# Side-chain swaps in a minibinder against a YceD family protein

The target is a YceD family protein from an unclassified Salinisphaera, possibly a single domain of it.

Target sequence: MTISSRLPDRVDPRRLAATQARLEGHWPLTDLPRLASSLYWSRDSADMADARLVLDFGEDEQRRVVMDGQLSATVPLVCQRCLASVAWPIHVTVRLTMVRDDDAAAEVPRDREPLVLDDDSLAVGALVDDELILALPLAAHCNNNDCSRSEPAPREGGKRRDNPFAGLADWKRGN

Starting binder sequence: RRSRRGLRITYKEKQVYIKIIEAVNDYINQGKKLTDEDFIEIVSEVGDINPDELKVMAENGKLEEFLADFVEFINEIRKQ

Backbone model:
Amino acid sequence: MTISSRLPDRVDPRRLAATQARLEGHWPLTDLPRLASSLYWSRDSADMADARLVLDFGEDEQRRVVMDGQLSATVPLVCQRCLASVAWPIHVTVRLTMVRDDDAAAEVPRDREPLVLDDDSLAVGALVDDELILALPLAAHCNNNDCSRSEPAPREGGKRRDNPFAGLADWKRGN
Amino acid sequence: RRSRRGLRITYKEKQVYIKIIEAVNDYINQGKKLTDEDFIEIVSEVGDINPDELKVMAENGKLEEFLADFVEFINEIRKQ
Repeated sequence: MTISSRLPDRVDPRRLAATQARLEGHWPLTDLPRLASSLYWSRDSADMADARLVLDFGEDEQRRVVMDGQLSATVPLVCQRCLASVAWPIHVTVRLTMVRDDDAAAEVPRDREPLVLDDDSLAVGALVDDELILALPLAAHCNNNDCSRSEPAPREGGKRRDNPFAGLADWKRGN
Repeated sequence: RRSRRGLRITYKEKQVYIKIIEAVNDYINQGKKLTDEDFIEIVSEVGDINPDELKVMAENGKLEEFLADFVEFINEIRKQ
């Protein structure tokens, strides 16, 4: 039996936190429009239908609203070596602390992500879309025996930098 | 290696990374392979980075290192 329990697009996180609510459910990948447009849909991907969500709401010691989320899905991507379809597993943990403004965001502990809420509601669909897109690899590859994998060559003449954007900050593109 | 001090990104930076990943996957899903030049164009348009700087990095053989650092930076953020 398939239980298709879709979470609401927007929720009141303050009310959910007050009751320490847990929201559990599935979100069809096709109802995540930005993620879905990034995926490689084929007839082999018909069974990769839903993301699974577990969202736990609560309050921290300063009575700030917090949410701990577990998001998982298997998504269809394209292998960059052989161009075959790849079933790519995603598992994401999200730790949000909801705040009113940027000053309050600066006070959030480093191990949590501050989220500034404009209208006292949380857009669950947009959050799931964002977090699953962030989890996509830049270059997916399959583990098929027929797919030839290049071993990464040792880098010659180059060194890693701590922040790849640090040296480029002075050269911003105008519109 | 990236220092642990750089693990927390701002919301604005997070949105830039999401847009780059979106654009890369949209490009790949058209059945194209991602060339260095294509990646430079995507990152410079979305990441607000001067494309001439990325082109110099590609010509000096440093673009592969940049890709690896970017992927590692994103992966470290996900672990937190």

All structures and effects described here come from computer prediction, and none was measured in a laboratory.

## The binder's loop after helix 1 and the middle of helix 4

The first variant, K33Q, is predicted to be neutral. The loop lysine rests against target L83, whereas glutamine hydrogen-bonds to the backbone of target Q80. The binder shifts, and its N29 loses contacts with target L39 and Y40, which may offset the new bond. The starting design remains the parent sequence, the best so far and the basis for the next swap.

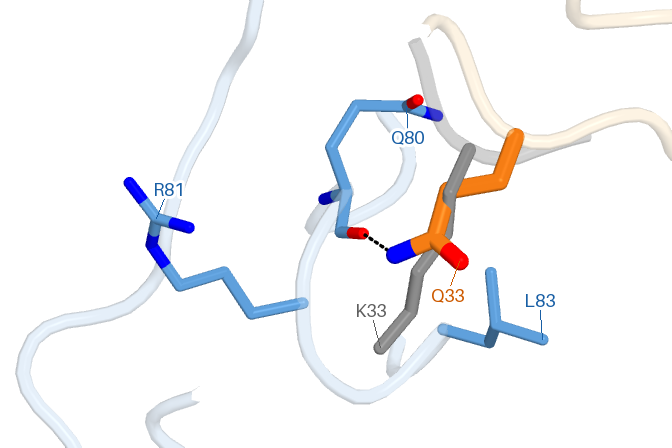
Binder swap K33Q beside target Q80, R81 and L83, with the old side chain in gray, the new one in orange and target residues in blue. Only one of the repeated predictions is pictured each time, with dashes for its possible hydrogen bonds; the text goes by what most predictions agree on, which may be fewer bonds.

F70M, in helix 4, is also predicted to be neutral and is not kept. Phenylalanine contacts target L138 and F165, while methionine, in a shifted pose, contacts target P164 and F165. A flexible hydrophobic side chain seems an adequate substitute for the ring.

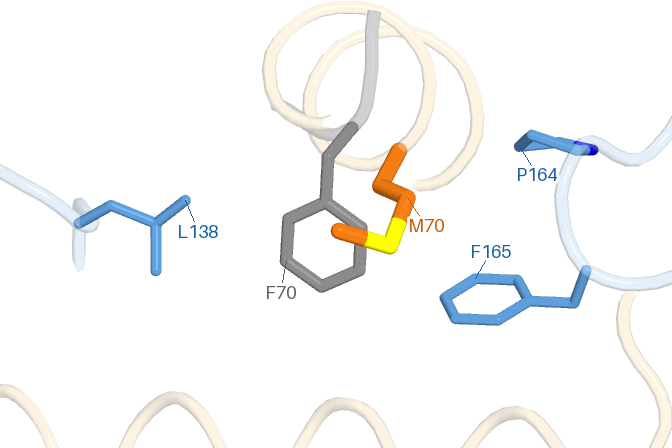
F70M with target L138, P164 and F165.

Predicted binding is essentially unchanged by D69E, so the parent stands. The aspartate only grazes target R161 and P164, and the longer glutamate finds no lasting partner.

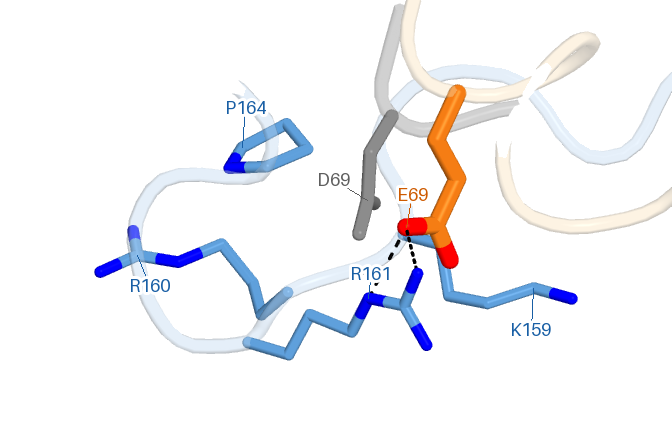
D69E with target K159, R160, R161 and P164.

## The binder's ends and the flanks of its helices

Y11K is predicted to boost binding and enters the parent sequence. Neither side chain at this helix 1 position makes steady contact with the target. The pose shifts and the backbone of binder K32 gains a hydrogen bond to target Q80, but local contacts do not explain the benefit.

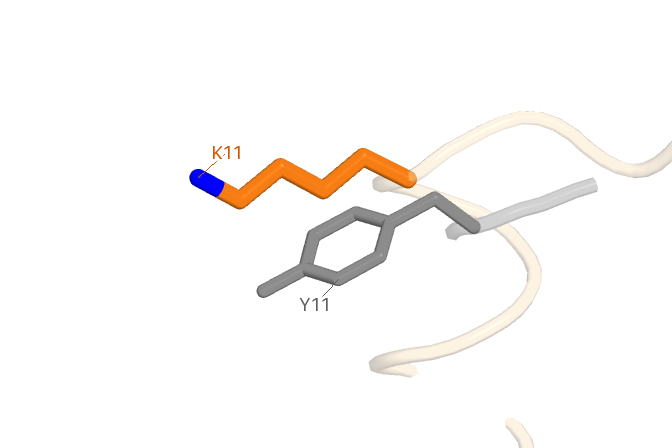
Y11K, with no target residue near enough to be drawn.

K14H+Q80K is predicted to be strongly deleterious and is discarded. In the parent, binder K14 forms salt bridges with target E113 and E131, while binder Q80 merely brushes target T93 and R95. The variant cannot be placed reliably on the target. Histidine is shorter than lysine and mostly uncharged, so loss of the salt bridges is a plausible cause, although the swaps are not tested separately.

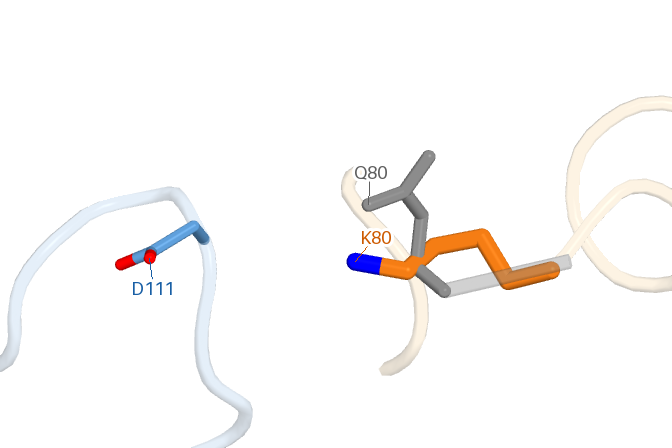
Binder swap Q80K with target D111.

I77L has little predicted effect and is not adopted. Both isomers lie against target L134 from helix 4, so the hydrophobic contact survives a shift in pose.

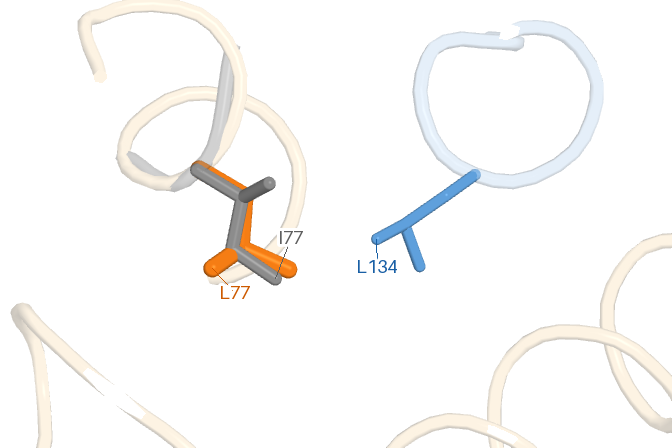
I77L with target L134, the old binder superposed on the new pose.

With R8I+G31L, predicted binding diminishes sharply, and the parent is retained. Binder R8 hydrogen-bonds to the backbone of target V108, and binder G31 lies at the fringe of target L83. The variant has no trustworthy modelled pose. An isoleucine side chain cannot donate a hydrogen bond, and leucine may strain a loop that relies on glycine's flexibility, so either swap could be responsible.

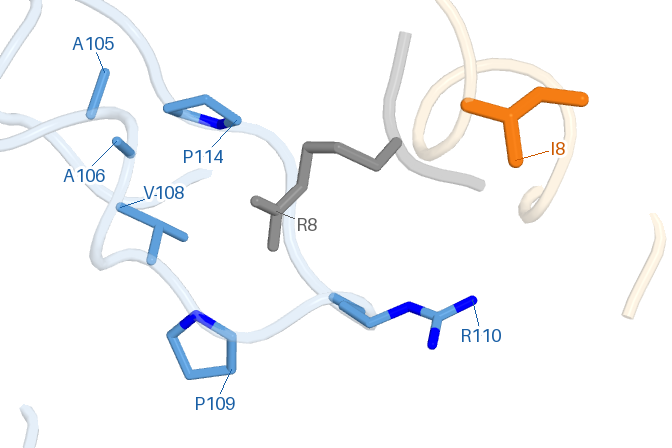
R8I with target A105, A106, V108, P109, R110 and P114.

R78Q is predicted to be beneficial and is carried forward. Arginine, near the end of helix 4, leans on target A135, whereas glutamine sits lightly beside target A135, L136 and P137 in an altered pose. A shorter, uncharged side chain may suit this nonpolar stretch better, though no strong new contact accounts for the gain.

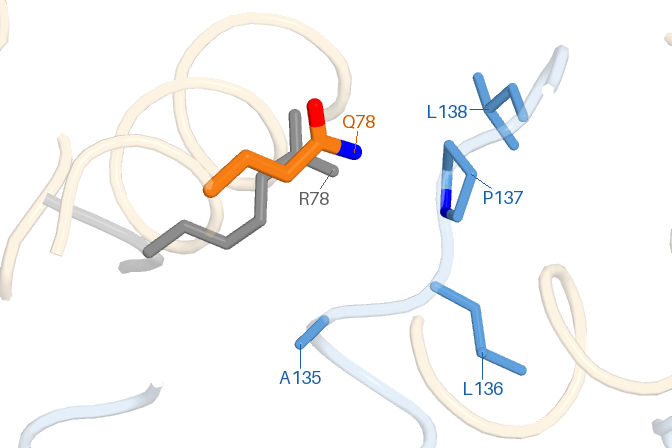
R78Q with target A135, L136, P137 and L138, the old binder superposed on the new pose.

## Around target Q80 and P137

The prediction for N25Y+L63W is neutral, leaving the parent in place. Binder N25 contacts target S38, and tyrosine extends this to target L77, L136 and P137, with a hydrogen bond to the P137 backbone. However, tryptophan gives up the contact of binder L63 with target F165. As the pose moves, binder I40 also leaves target P164 and F165, and binder K32 loses its bond to target Q80. Gains and losses may cancel.

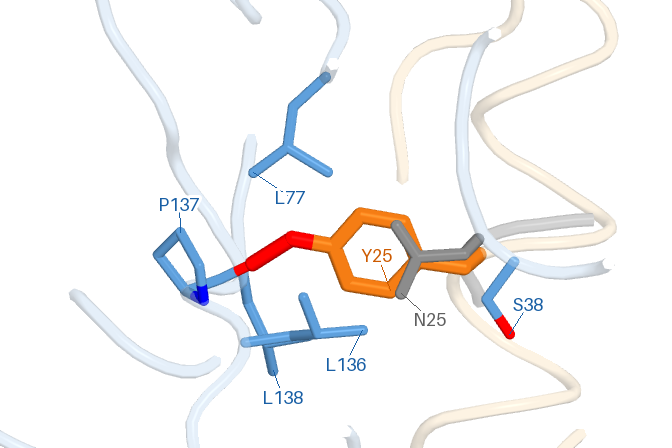
N25Y with target S38, L77, L136, P137 and L138.

K33I is predicted to boost binding and joins the parent sequence. Lysine at this stage touches target L83 and hydrogen-bonds to the backbone of target R81. Isoleucine gives up that bond but nestles among target Q80, L83, S150 and P152. In the adjusted pose, binder T35 also reaches target P152, and binder D38 forms a salt bridge with target R155. Given the earlier neutral result with glutamine, this site appears to reward nonpolar packing more than hydrogen bonding.

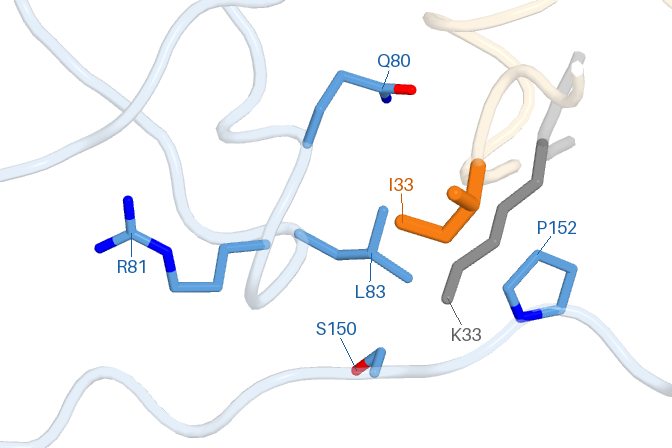
K33I with target Q80, R81, L83, S150 and P152.

E22V+I74H is predicted to be beneficial, and both swaps are kept. Valine preserves the contact of binder E22 with target I133 while removing a charge beside that hydrophobic residue. Binder I74 hardly reaches target L134 and L136, whereas histidine hydrogen-bonds to the backbone of both and lies against target P137. A polar ring plausibly suits exposed backbone next to a proline, but neither swap can be credited alone.

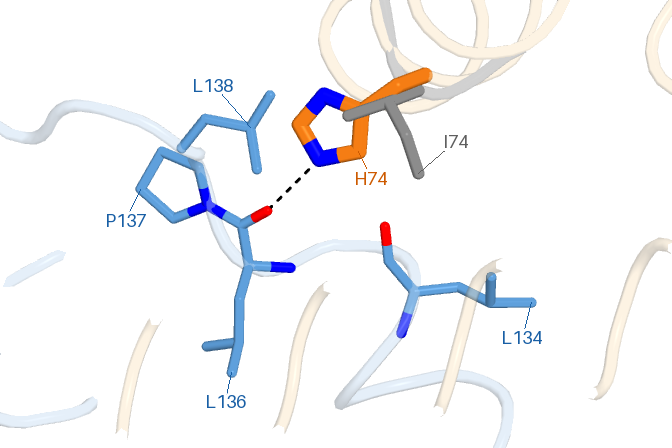
I74H with target L134, L136, P137 and L138.

## Helix 4 against target L168 and W171

E64K is predicted to diminish binding and is rejected. Glutamate rests on target L168, while lysine lies against target W171. The binder shifts and, despite some new packing elsewhere, its I33 loses target S150 and P152 and its T35 loses target P152. The cost may therefore arise at that loop more than at the swapped residue.

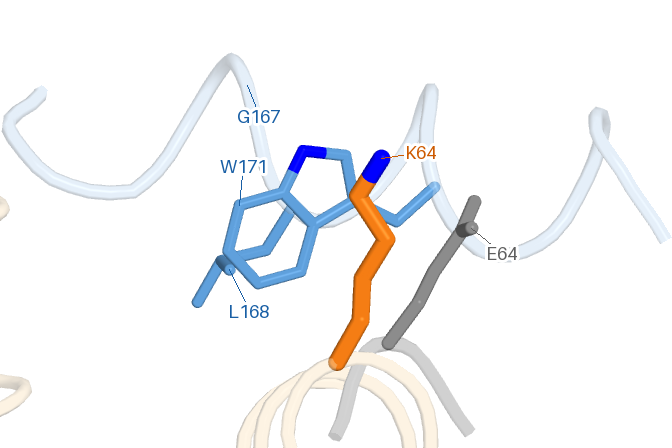
E64K with target G167, L168 and W171.

Predicted binding is boosted by V71F+I77V, which becomes the parent. Binder V71 scarcely touches target W171, whereas phenylalanine reaches target L138 and L168. The smaller valine at position 77 keeps the isoleucine's contact with target A135 but drops that with target L134. An aromatic ring bridging two leucines is the likelier source of the gain, although no variant isolates it.

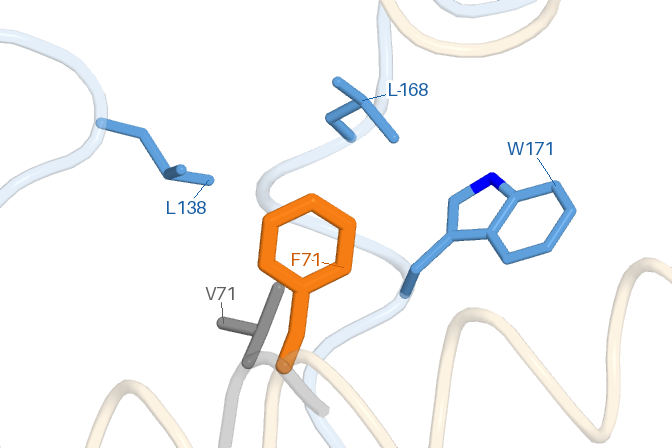
V71F with target L138, L168 and W171.

Made again on this new parent, E64K is predicted to be neutral and is not kept. Glutamate now only skims target W171, and lysine has no stable partner. Binder D38 loses its salt bridge to target R155, but the packing of binder I33 and T35 survives. This contrast suggests that the effect of the swap depends on the surrounding design.

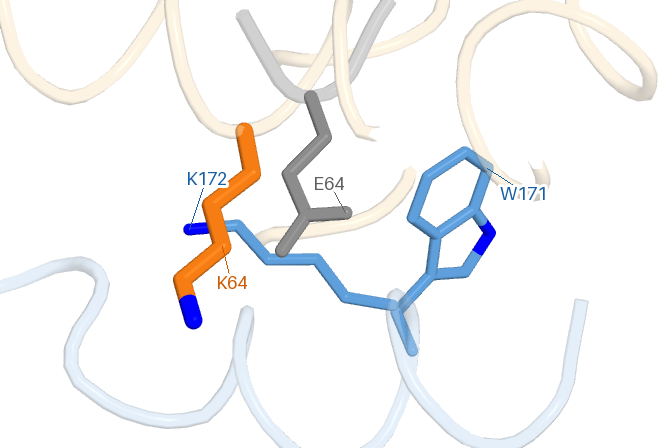
E64K with target W171 and K172.

## The binder's N-terminal region and the charged target surface

R4K+A68D leaves predicted binding about the same, so the parent is unchanged. The backbone of binder R4 hydrogen-bonds to target R110, a contact that disappears with lysine. Aspartate replaces the faint contact of binder A68 with target W171 by a hydrogen bond to target N163. The pose shifts and binder D38 again parts from target R155, with little net consequence.

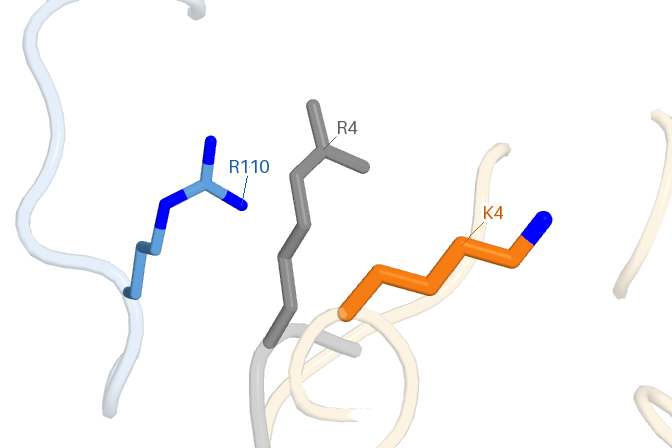
R4K with target R110.

K14R+F73Y is predicted to be neutral and is not adopted. Arginine keeps the lysine's salt bridges to target E113 and E131 and its contact with target L134, and adds a salt bridge to target D130. Tyrosine, like phenylalanine, lies on target L134, and also hydrogen-bonds to target E113. Meanwhile, binder Q15 loses its bond to target D130, and binder R8 comes near the like charge of target R110, possibly offsetting the additions.

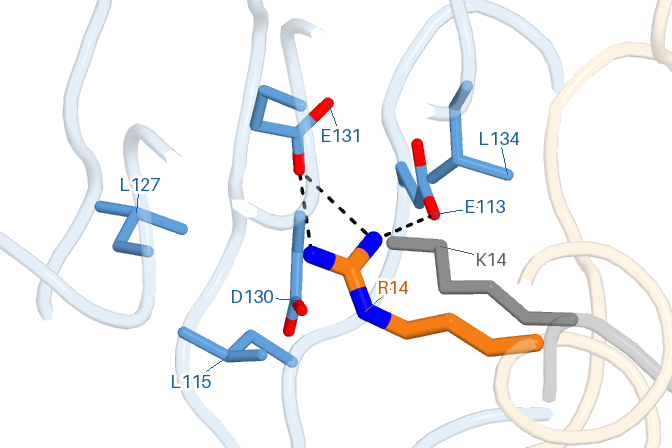
K14R with target E113, L115, L127, D130, E131 and L134.

## The resulting interface

The best design carries Y11K, E22V, K33I, V71F, I74H, I77V and R78Q. It is predicted to bind far better than the starting design, and its interface is modelled with confidence.

Final binder sequence: RRSRRGLRITKKEKQVYIKIIVAVNDYINQGKILTDEDFIEIVSEVGDINPDELKVMAENGKLEEFLADFFEFHNEVQKQ

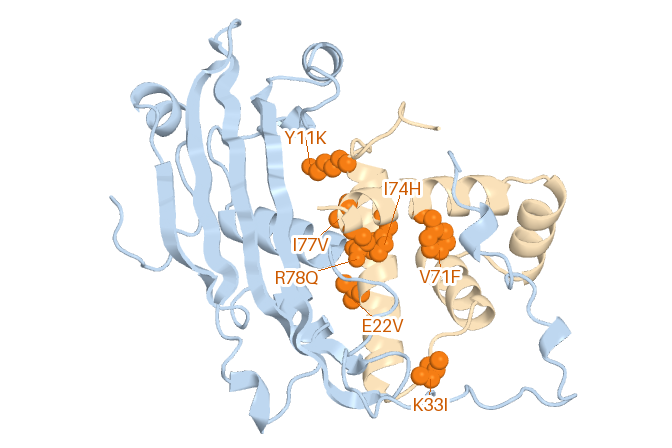
The whole final complex, with the target in pale blue, the binder in pale orange and the side chains that differ from the start as orange spheres.

The predictions favor a broad hydrophobic center. Binder I18, I21 and V22 cover target I133 and its neighbors, while binder V24, F39, F70 and F71 gather around target L138. Binder I40, L67 and F71 extend the packing across target F165, L168 and W171. Methionine is tolerated at binder position 70, as is leucine or valine at 77.

Around this center, the favored binder has isoleucine at 33 between target L83 and P152, with backbone hydrogen bonds from its neighbors to target Q80. Histidine at 74 and glutamine at 78 meet the backbone of target A135 and L136. A long, positive side chain at binder position 14 suits target E113 and E131, and arginine at 8 bonds to the target backbone around V108.

The predictions argue against K14H+Q80K and R8I+G31L, without showing which swap in each pair does the harm, and against changes that pull the binder's I33 loop off the target. Extra hydrogen bonds or salt bridges bring no predicted advantage in the variants where they displace existing contacts.